# Shaping a nanobody against a bacterial cytoplasmic protein

The target is a cytoplasmic protein from Gammaproteobacteria, or possibly one domain of it. Its binding site combines helices, strands and connecting loops, with hydrophobic side chains lying among polar ones.

Target sequence: MNRFFNELIDTHVKIEDWIGQGKGDLEALLSRFDRNFTMISINGHKLDYLTLEAFFQNNCGTKDGIKIVMDKMEILAEWSQGALVSYVERQILPHNIETLRHSTVLLTLEGDEVLWRHLHETPASE

Starting nanobody (VHH): QVQLVESGGGLVQTGGSLRLSCAASGRTFDVSGMGWFRQAPGKEREFVSSINGGGDKTFYANSVKGRFTISRDNAKNTVYLQMNSLKAEDTAVYYCAAIVEIDSTGPFGSVKLYWGQGTQVTVSS

Structure prediction before any mutation:
């Protein structure tokens, strides 16, 4: 499997474990993100590394029962130091609560490590 | 909107202690956590410590673990940072932050940070 696809899957598994069950290593999870990381959230808010760090600290085990399903991962562009990847993410919570989003992520390489540089999410209906 | 007022900064010698306070007011219903950040001259603002809304989860930057303790008084909407064994490198403006959940449904849910005006901590030898 493509190393960028592996990074997306691995990070989402660790996020699911952290926000869902309060398990894992927060320092290791945060190390996957570039210190200059930014994102546009599903509601159009711009976030940075500090707000991401605060989110994970504030959401240890707060989403009990969450499942995160990744789909339709596609390399839109790839070069020697990174890739632009699109994917679909379904989040499923108890009591038939689901969300669906289209995501585009800029991933960069630093040595052998893949770092999250920028993420843009939009709501999806199908 | 949330208003934050820090107090307790000052000048202290290496090895000394200070206790910072941050009182939150305004729309505090939406605040799900509080924390402390600091900014030294010429450096970017960095995380120091945080505490969640329930008070049962606390986090510390590695550089302050074992020396700093965060706590909160829910009756007063106030968080405290007890800073012990202070070092010259702890010199900075310390900012209180209120953490407000904007979007809680995503794996990268959104928070907004509301900042106080900061309080200066200076550690001299």
């Amino acid at each position: 499997m493509n190393r960028f696809f592996n990074e997306l899957i691995d990070t989402h598994v660790k996020i699911e474990d952290w926000i869902g069950q309060g398990k894992g290593d927060l320092e290791a999870l945060l190390s996957r993100f570039d210190r200059n990381f930014t994102m546009i959230s599903i509601n159009g808010h711009k976030l940075d590394y500090l707000t991401l760090e605060a989110f994970f600290q504030n959401n240890c085990g707060t989403k009990d029962g969450i499942k995160i399903v990744m789909d339709k991962m596609e390399i839109l562009a790839e070069w020697s130091q990174g890739a632009l990847v699109s994917y679909v993410e379904r989040q499923i919570l108890p009591h038939n609560i689901e969300t669906l989003r289209h995501s585009t992520v800029l991933l960069t390489l630093e040595g052998d490590e893949v770092l999250w540089r920028h993420l843009h999410e939009t709501p999806a209906s199908e | 909107q949330v208003q934050l007022v820090e107090s307790g900064g000052g000048l202290v010698q290496t090895g000394g202690s200070l206790r910072l306070s941050c009182a939150a007011s305004g729309r505090t219903f939406d605040v799900s956590g509080m924390g402390w950040f600091r900014q030294a001259p010429g450096k970017e603002r960095e995380f120091v410590s945080s505490i969640n809304g329930g008070g049962d989860k606390t986090f510390y930057a590695n550089s302050v673990k074992g020396r700093f303790t965060i706590s909160r008084d829910n009756a007063k909407n106030t968080v405290y940072l007890q800073m012990n064994s202070l070092k010259a490198e702890d010199t900075a403006v310390y900012y209180c932050a209120a953490i407000v959940e904007i979007d809680s449904t995503g794996p990268f849910g959104s928070v907004k940070l509301y900042w106080g005006q900061g309080t200066q901590v200076t550690v001299s030898s």

All structures and binding outcomes here are computed, not measured. Residues are numbered sequentially along each chain, without an antibody numbering scheme. Each round makes one or two swaps in the nanobody and compares the result with the parent sequence, the best design so far.

## The middle of CDR3

In round 1, P107->I is predicted to improve binding. The proline lies against target I68, E89 and Q91. Isoleucine keeps Q91 and trades the others for target I19 and I66, so its branched side chain plausibly finds a better hydrophobic fit. The gain comes even though binder G106 and S110 lose hydrogen bonds to target Q91 and S41, and binder F108 leaves target W116. I107 joins the parent sequence.

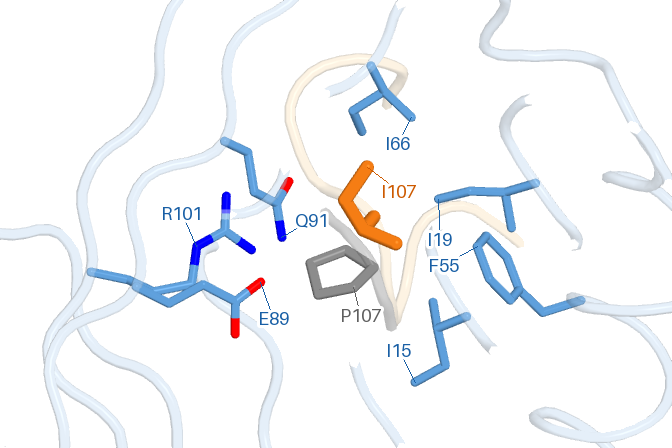
P107->I near target I19, I66 and Q91, with the old side chain in gray, the new one in orange and target residues in blue. Only one of the repeated predictions is pictured each time, with dashes for its possible hydrogen bonds; some don't hold up in repeat predictions, and the text doesn't count them.

Round 2 places F108->L in the parent sequence and leaves predicted binding about where it was. The phenylalanine sits in a hydrophobic pocket formed by target I15, M39, L52, F55, F56 and L119. The smaller leucine no longer reaches I15 or L119 but holds the rest, which suggests that an aromatic ring is not essential. The parent keeps F108.

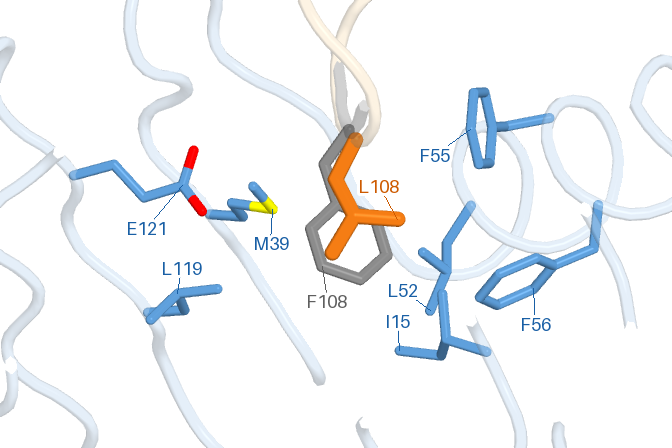
F108->L among target I15, M39, L52, F55, F56 and L119.

All told, the F108->Y variant of round 3 is expected to bind the target about as well as the parent. Tyrosine retains target I15, M39 and F55 while letting go of L52, F56 and L119. The pocket seems to tolerate a hydroxyl on a largely hydrophobic side chain without rewarding it. F108 stays.

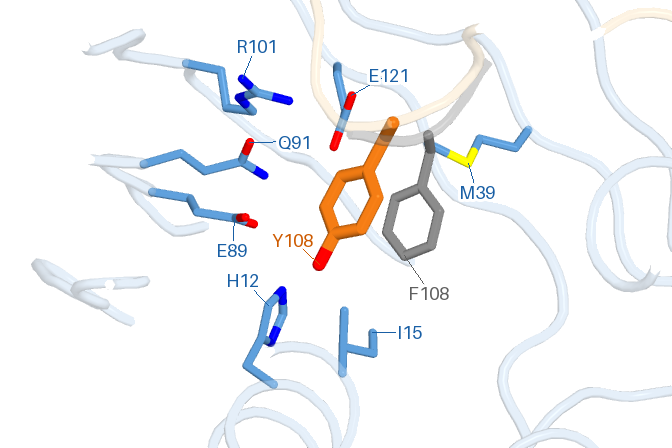
F108->Y with target I15, M39, E89, Q91 and R101.

## CDR2 and the flanks of CDR3

Round 4, pairing F59->V with T105->I, is worth a look because it severely impairs predicted binding. In the parent, F59 of CDR2 rests against target W18, L26 and Q57, while T105 of CDR3 only grazes target N43 and T99. The variant has no reliably modelled binding position, so its contacts cannot be read. Either swap could be responsible, and both are dropped.

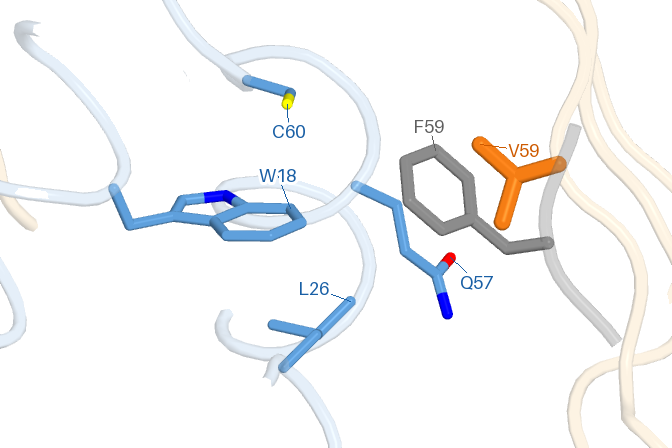
F59->V beside target W18, L26, Q57 and C60.

In round 5, G106->A together with S110->L greatly weakens predicted binding. These CDR3 residues make only faint contact in the parent, G106 with target N43 and S110 with target F55. Added bulk could crowd the interface or reshape the loop, but the variant yields no dependable complex to show which swap matters. Neither is kept.

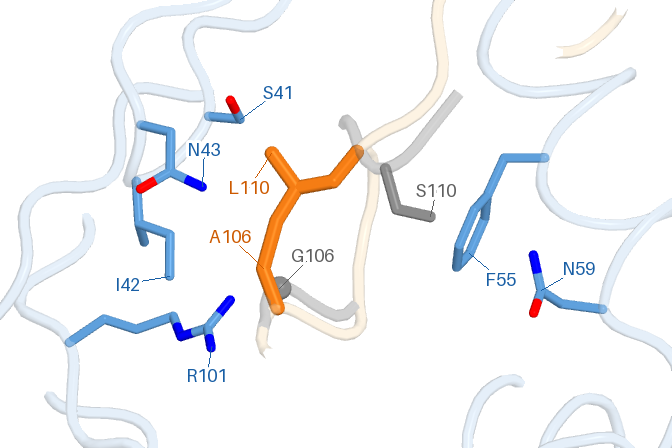
S110->L and G106->A near target S41, I42, N43 and F55.

Round 6 puts E101->R into the parent sequence, and modelled binding hardly shifts. This CDR3 glutamate hydrogen-bonds to target N58, whereas arginine finds no lasting partner. Since the charge reverses and the bond disappears at little cost, that bond probably contributes little. The parent retains E101.

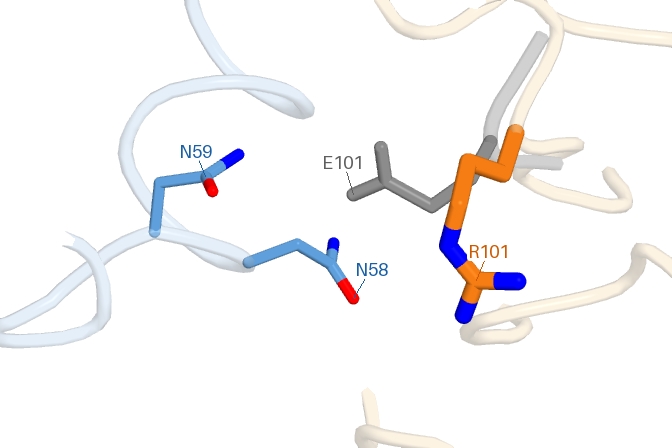
E101->R next to target N58 and N59.

Overall, the D103->N variant of round 7 is predicted to bind much as the parent does. The CDR3 aspartate forms a hydrogen bond with N43 in a target loop, and the similarly sized asparagine simply leans on that residue. Neither the charge nor the bond appears critical, and D103 remains.

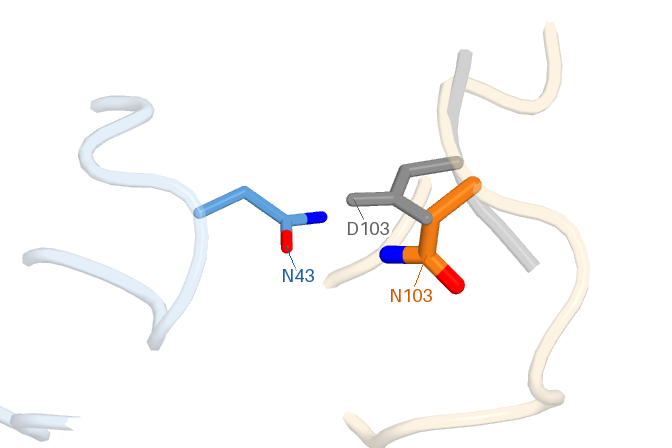
D103->N beside target N43.

Round 8's F59->Y deserves a look because it sharply impairs computed binding. Tyrosine adds only a hydroxyl to the ring that meets target W18, L26 and Q57, yet the variant cannot be placed on the target with any certainty. There may be no room for a longer, rigid side chain, though no contacts are available to confirm this. The swap is discarded.

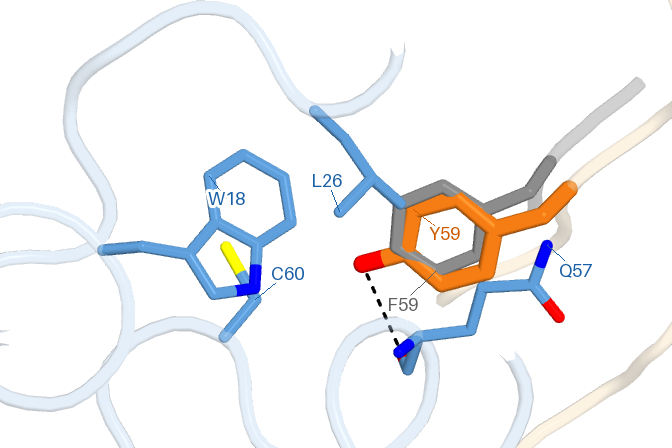
F59->Y with target W18, L26, Q57 and C60.

## CDR1, CDR2 and the ends of CDR3

In round 9, G33->A is predicted to weaken binding. Glycine and alanine at this CDR1 position both just brush target N58, but elsewhere binder F59 loses touch with target L26. The added methyl may nudge the neighbouring loops, although the local contacts offer no explanation. G33 is retained.

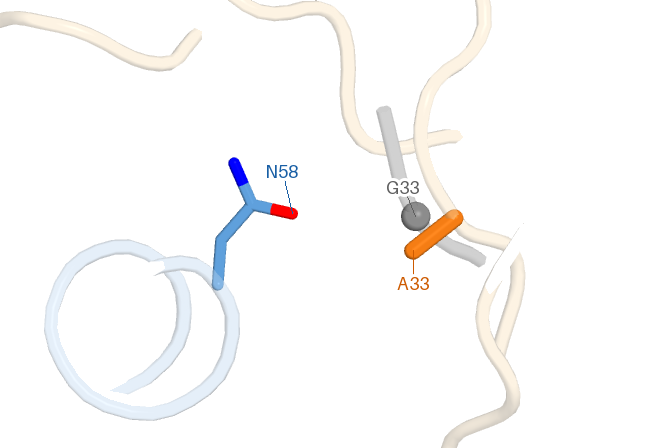
G33->A near target N58.

K57->N, introduced into the parent sequence in round 10, shifts predicted binding unfavorably. The CDR2 lysine lies along target C60 and hydrogen-bonds to its backbone. Asparagine loses that bond and scarcely reaches C60, so the length of lysine and its terminal amine probably suit this target loop. K57 stays.

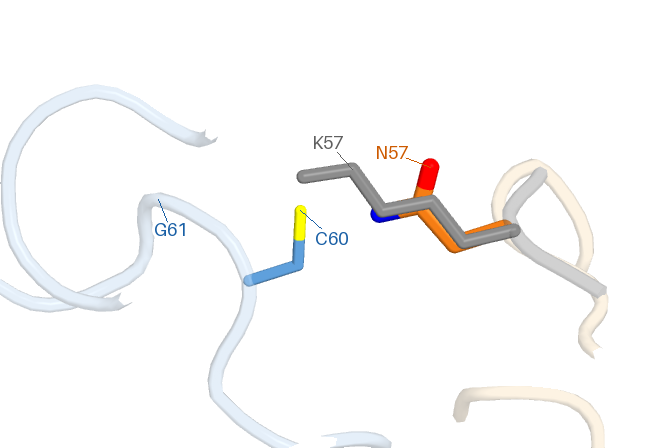
K57->N beside target C60 and G61.

On the whole, the L113->H variant of round 11 is expected to bind far more weakly. Near the end of CDR3, the leucine covers L50, T51 and A54 on a target helix. With histidine, no trustworthy binding arrangement emerges. A polar ring is likely a poor match for this mostly nonpolar patch, and the parent keeps L113.

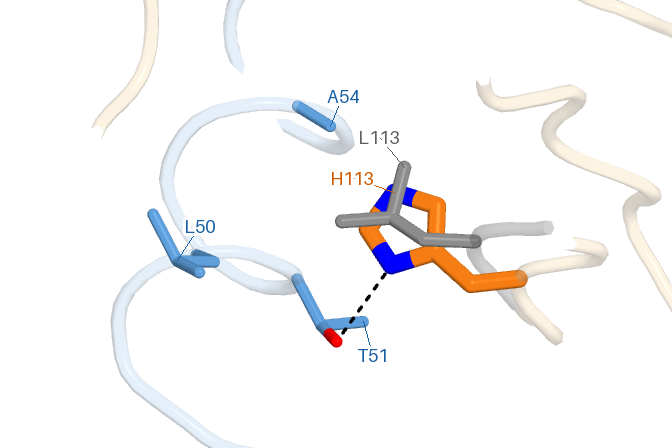
L113->H against target L50, T51 and A54.

Round 12, combining E101->T and I102->E, merits attention because it badly impairs modelled binding. In the parent, E101 hydrogen-bonds to target N58 and I102 rests on target H45. The variant settles into no clear position. Since position 101 tolerated arginine, suspicion falls on the new charge at 102, but the swaps are not tested separately. Both are dropped.

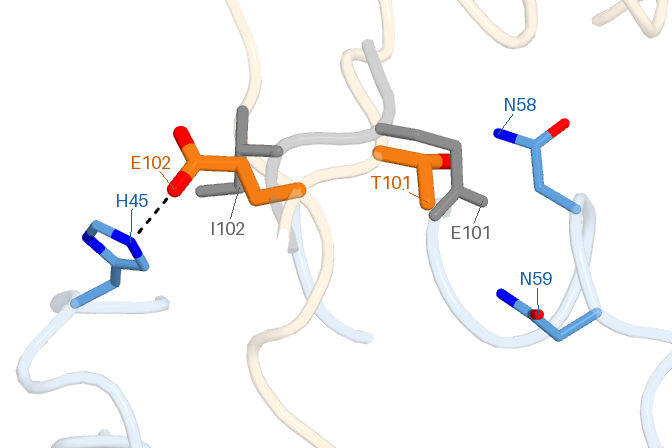
I102->E and E101->T near target H45, N58 and N59.

## Position 59 and the centre of CDR3

In round 13, F59->Q greatly improves predicted binding. Glutamine keeps the contact with target Q57 and gives up target W18 and L26. Elsewhere, the backbone of binder S32 gains a hydrogen bond to target N58, binder E44 meets target R35, and binder I99 meets target F55. Binder S50 loses its hydrogen bond to target Q57, while binder I102 and I107 leave target H45 and I66, respectively.

These scattered changes suggest that the nanobody reseats itself. A flexible, polar side chain may allow a fit that the rigid phenylalanine and tyrosine, and perhaps the branched valine, do not. The contacts alone do not explain the size of the gain. Q59 enters the parent sequence.

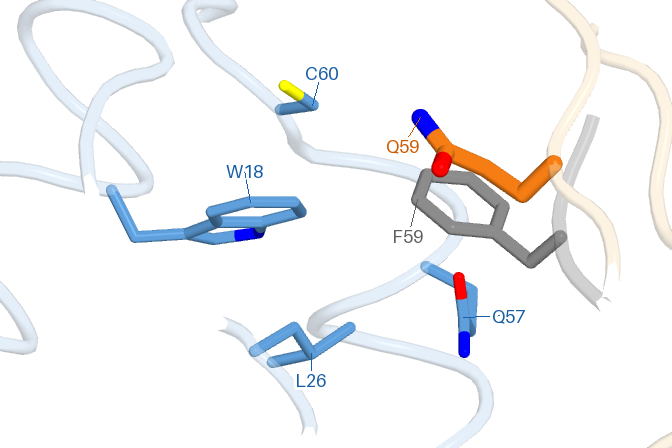
F59->Q with target W18, L26, Q57 and C60.

Round 14 brings F108->N into this new parent and shifts expected binding very unfavorably. Phenylalanine now contacts target M39, L47, L52, F55 and F56, and its backbone hydrogen-bonds to target S41. Asparagine abandons them all, instead touching target I42 and hydrogen-bonding to target R101.

Binder S32 also loses its backbone bond to target N58, and binder I99 and E101 part from target F55. New contacts from binder Q59, I102 and G106 do not compensate. Given that leucine and tyrosine were tolerated earlier, the pocket appears to need hydrophobic bulk. F108 is kept.

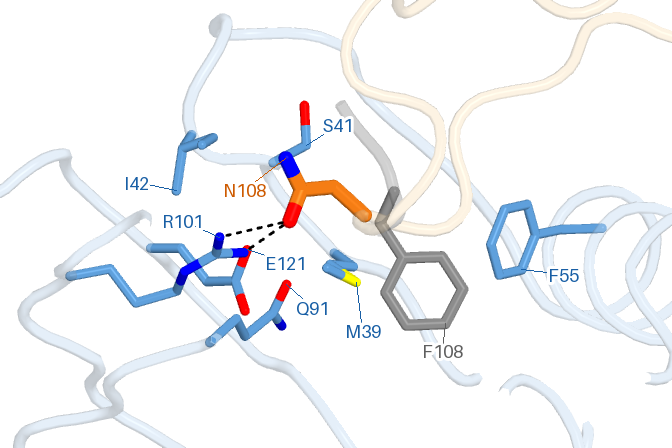
F108->N among target M39, S41, I42, F55 and R101.

All told, the G106->T variant of round 15 is predicted to bind more strongly. Glycine only skims target Q91 and L93, whereas threonine nestles against target I42 and T99, and binder V111 gains contact with target T51. A small branched side chain seems to fill spare room beside the target's strands. This hints that S110->L was the problem in round 5, though that round used alanine at 106 and a different parent. T106 is carried forward.

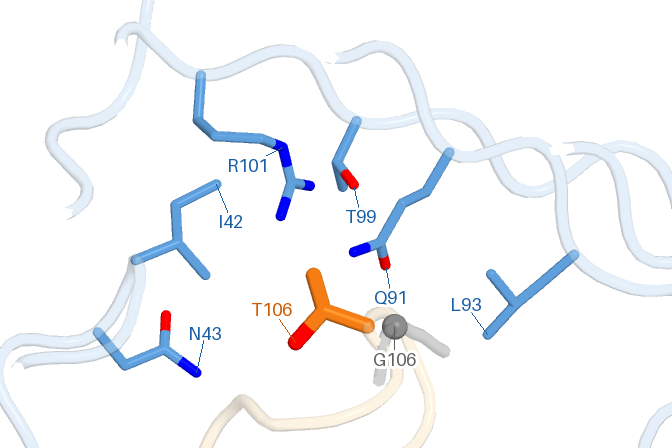
G106->T near target I42, Q91, L93 and T99.

## Position 50 and the outer parts of CDR3

Round 16, pairing S50->L with T105->R, is worth examining because it improves computed binding. In CDR2, serine hardly reaches target Q57, while leucine lies against both Q57 and N58 of the target helix. At 105, arginine keeps threonine's contact with target I97, and the backbone of binder G109 gains a hydrogen bond to target N43. The leucine's wider coverage is a plausible cause, but neither swap is isolated. Both join the parent sequence.

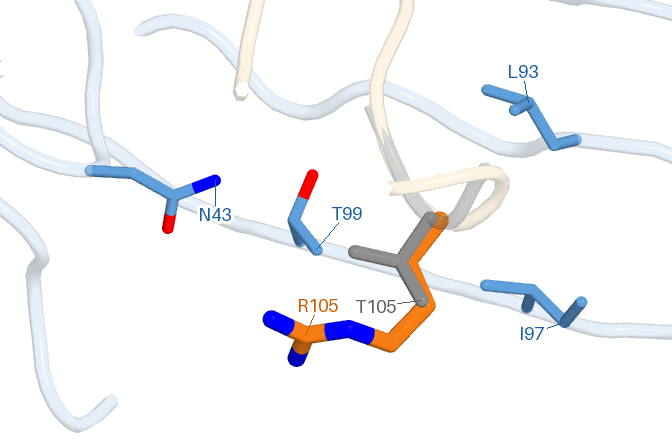
T105->R beside target N43, L93, I97 and T99.

In round 17, L50->S together with G109->Q is predicted to weaken binding. Restoring serine gives up the close fit against target Q57 and N58. Glutamine at 109 preserves glycine's backbone hydrogen bonds to target S41 and N43 and adds a contact with target I42.

CDR3 rearranges as well. Binder D103 and S110 lose their bonds to target N43, binder T106 moves from target I42 to Q91, and the backbones of binder S104 and I107 bond to target K63 and R101, respectively. The result fits a useful leucine at 50, a preference for glycine at 109, or both. The parent is unchanged.

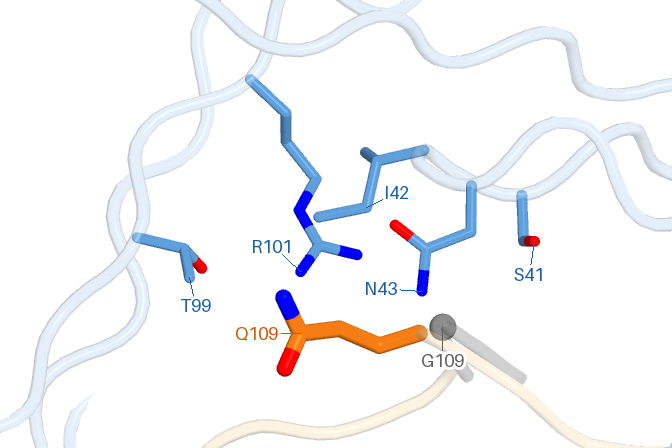
G109->Q near target S41, I42 and N43.

Round 18 sets E101->D in the parent sequence and leaves predicted binding roughly where it was. Glutamate touches target F55 and hydrogen-bonds to target N58 and N59, while the shorter aspartate only grazes F55 and N59. As with arginine, losing these bonds seems to cost little. E101 stays.

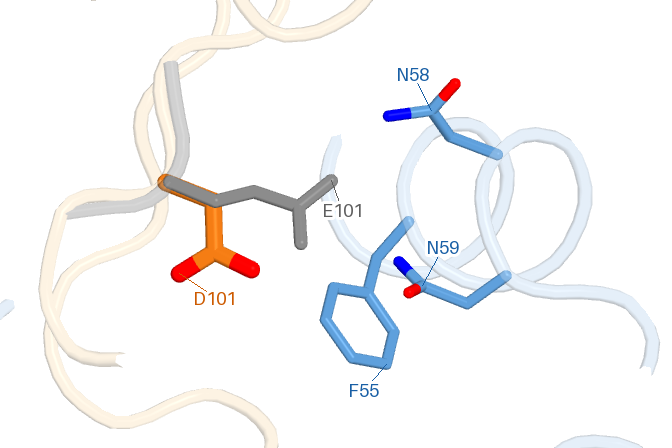
E101->D beside target F55, N58 and N59.

## The whole interface

The best design is the one from round 16, carrying S50->L, F59->Q, T105->R, G106->T and P107->I. It is predicted to bind far better than the starting nanobody, and its interface is modelled with confidence.

Final sequence: QVQLVESGGGLVQTGGSLRLSCAASGRTFDVSGMGWFRQAPGKEREFVSLINGGGDKTQYANSVKGRFTISRDNAKNTVYLQMNSLKAEDTAVYYCAAIVEIDSRTIFGSVKLYWGQGTQVTVSS

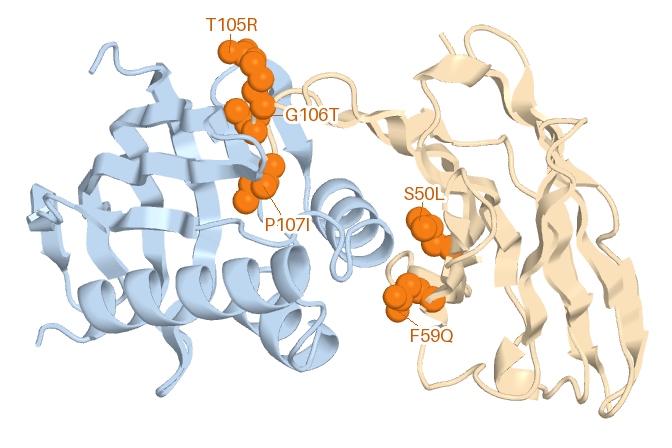
The final complex, with the target in pale blue, the binder in pale orange and side chains that differ from the start as orange spheres.

The predictions favor a hydrophobic core built from CDR3. Binder position 108 needs a sizeable, mostly nonpolar side chain for the pocket around target M39, L52, F55 and F56. Isoleucine suits 107, near target I19 and F55, and threonine suits 106, against target I42 and T99. Leucine at 113 covers target L50, T51 and A54, with binder I99, V111, F37 and W115 also lining that helix, although those are never varied.

In CDR2, the predictions favor glutamine at 59 beside target Q57 and lysine at 57 reaching the backbone of target C60. Leucine at 50 and arginine at 105 are supported as a pair. Glycine is preferred to alanine at 33, and glycine at 109 and serine at 110 are the cautious choices beside target N43. Positions 101 and 103 appear tolerant despite their hydrogen bonds.

The swaps to avoid, on these predictions, are asparagine at 108 or 57, histidine at 113 and tyrosine at 59. Leucine at 110 and glutamate at 102 are suspect, but each is seen only alongside another swap.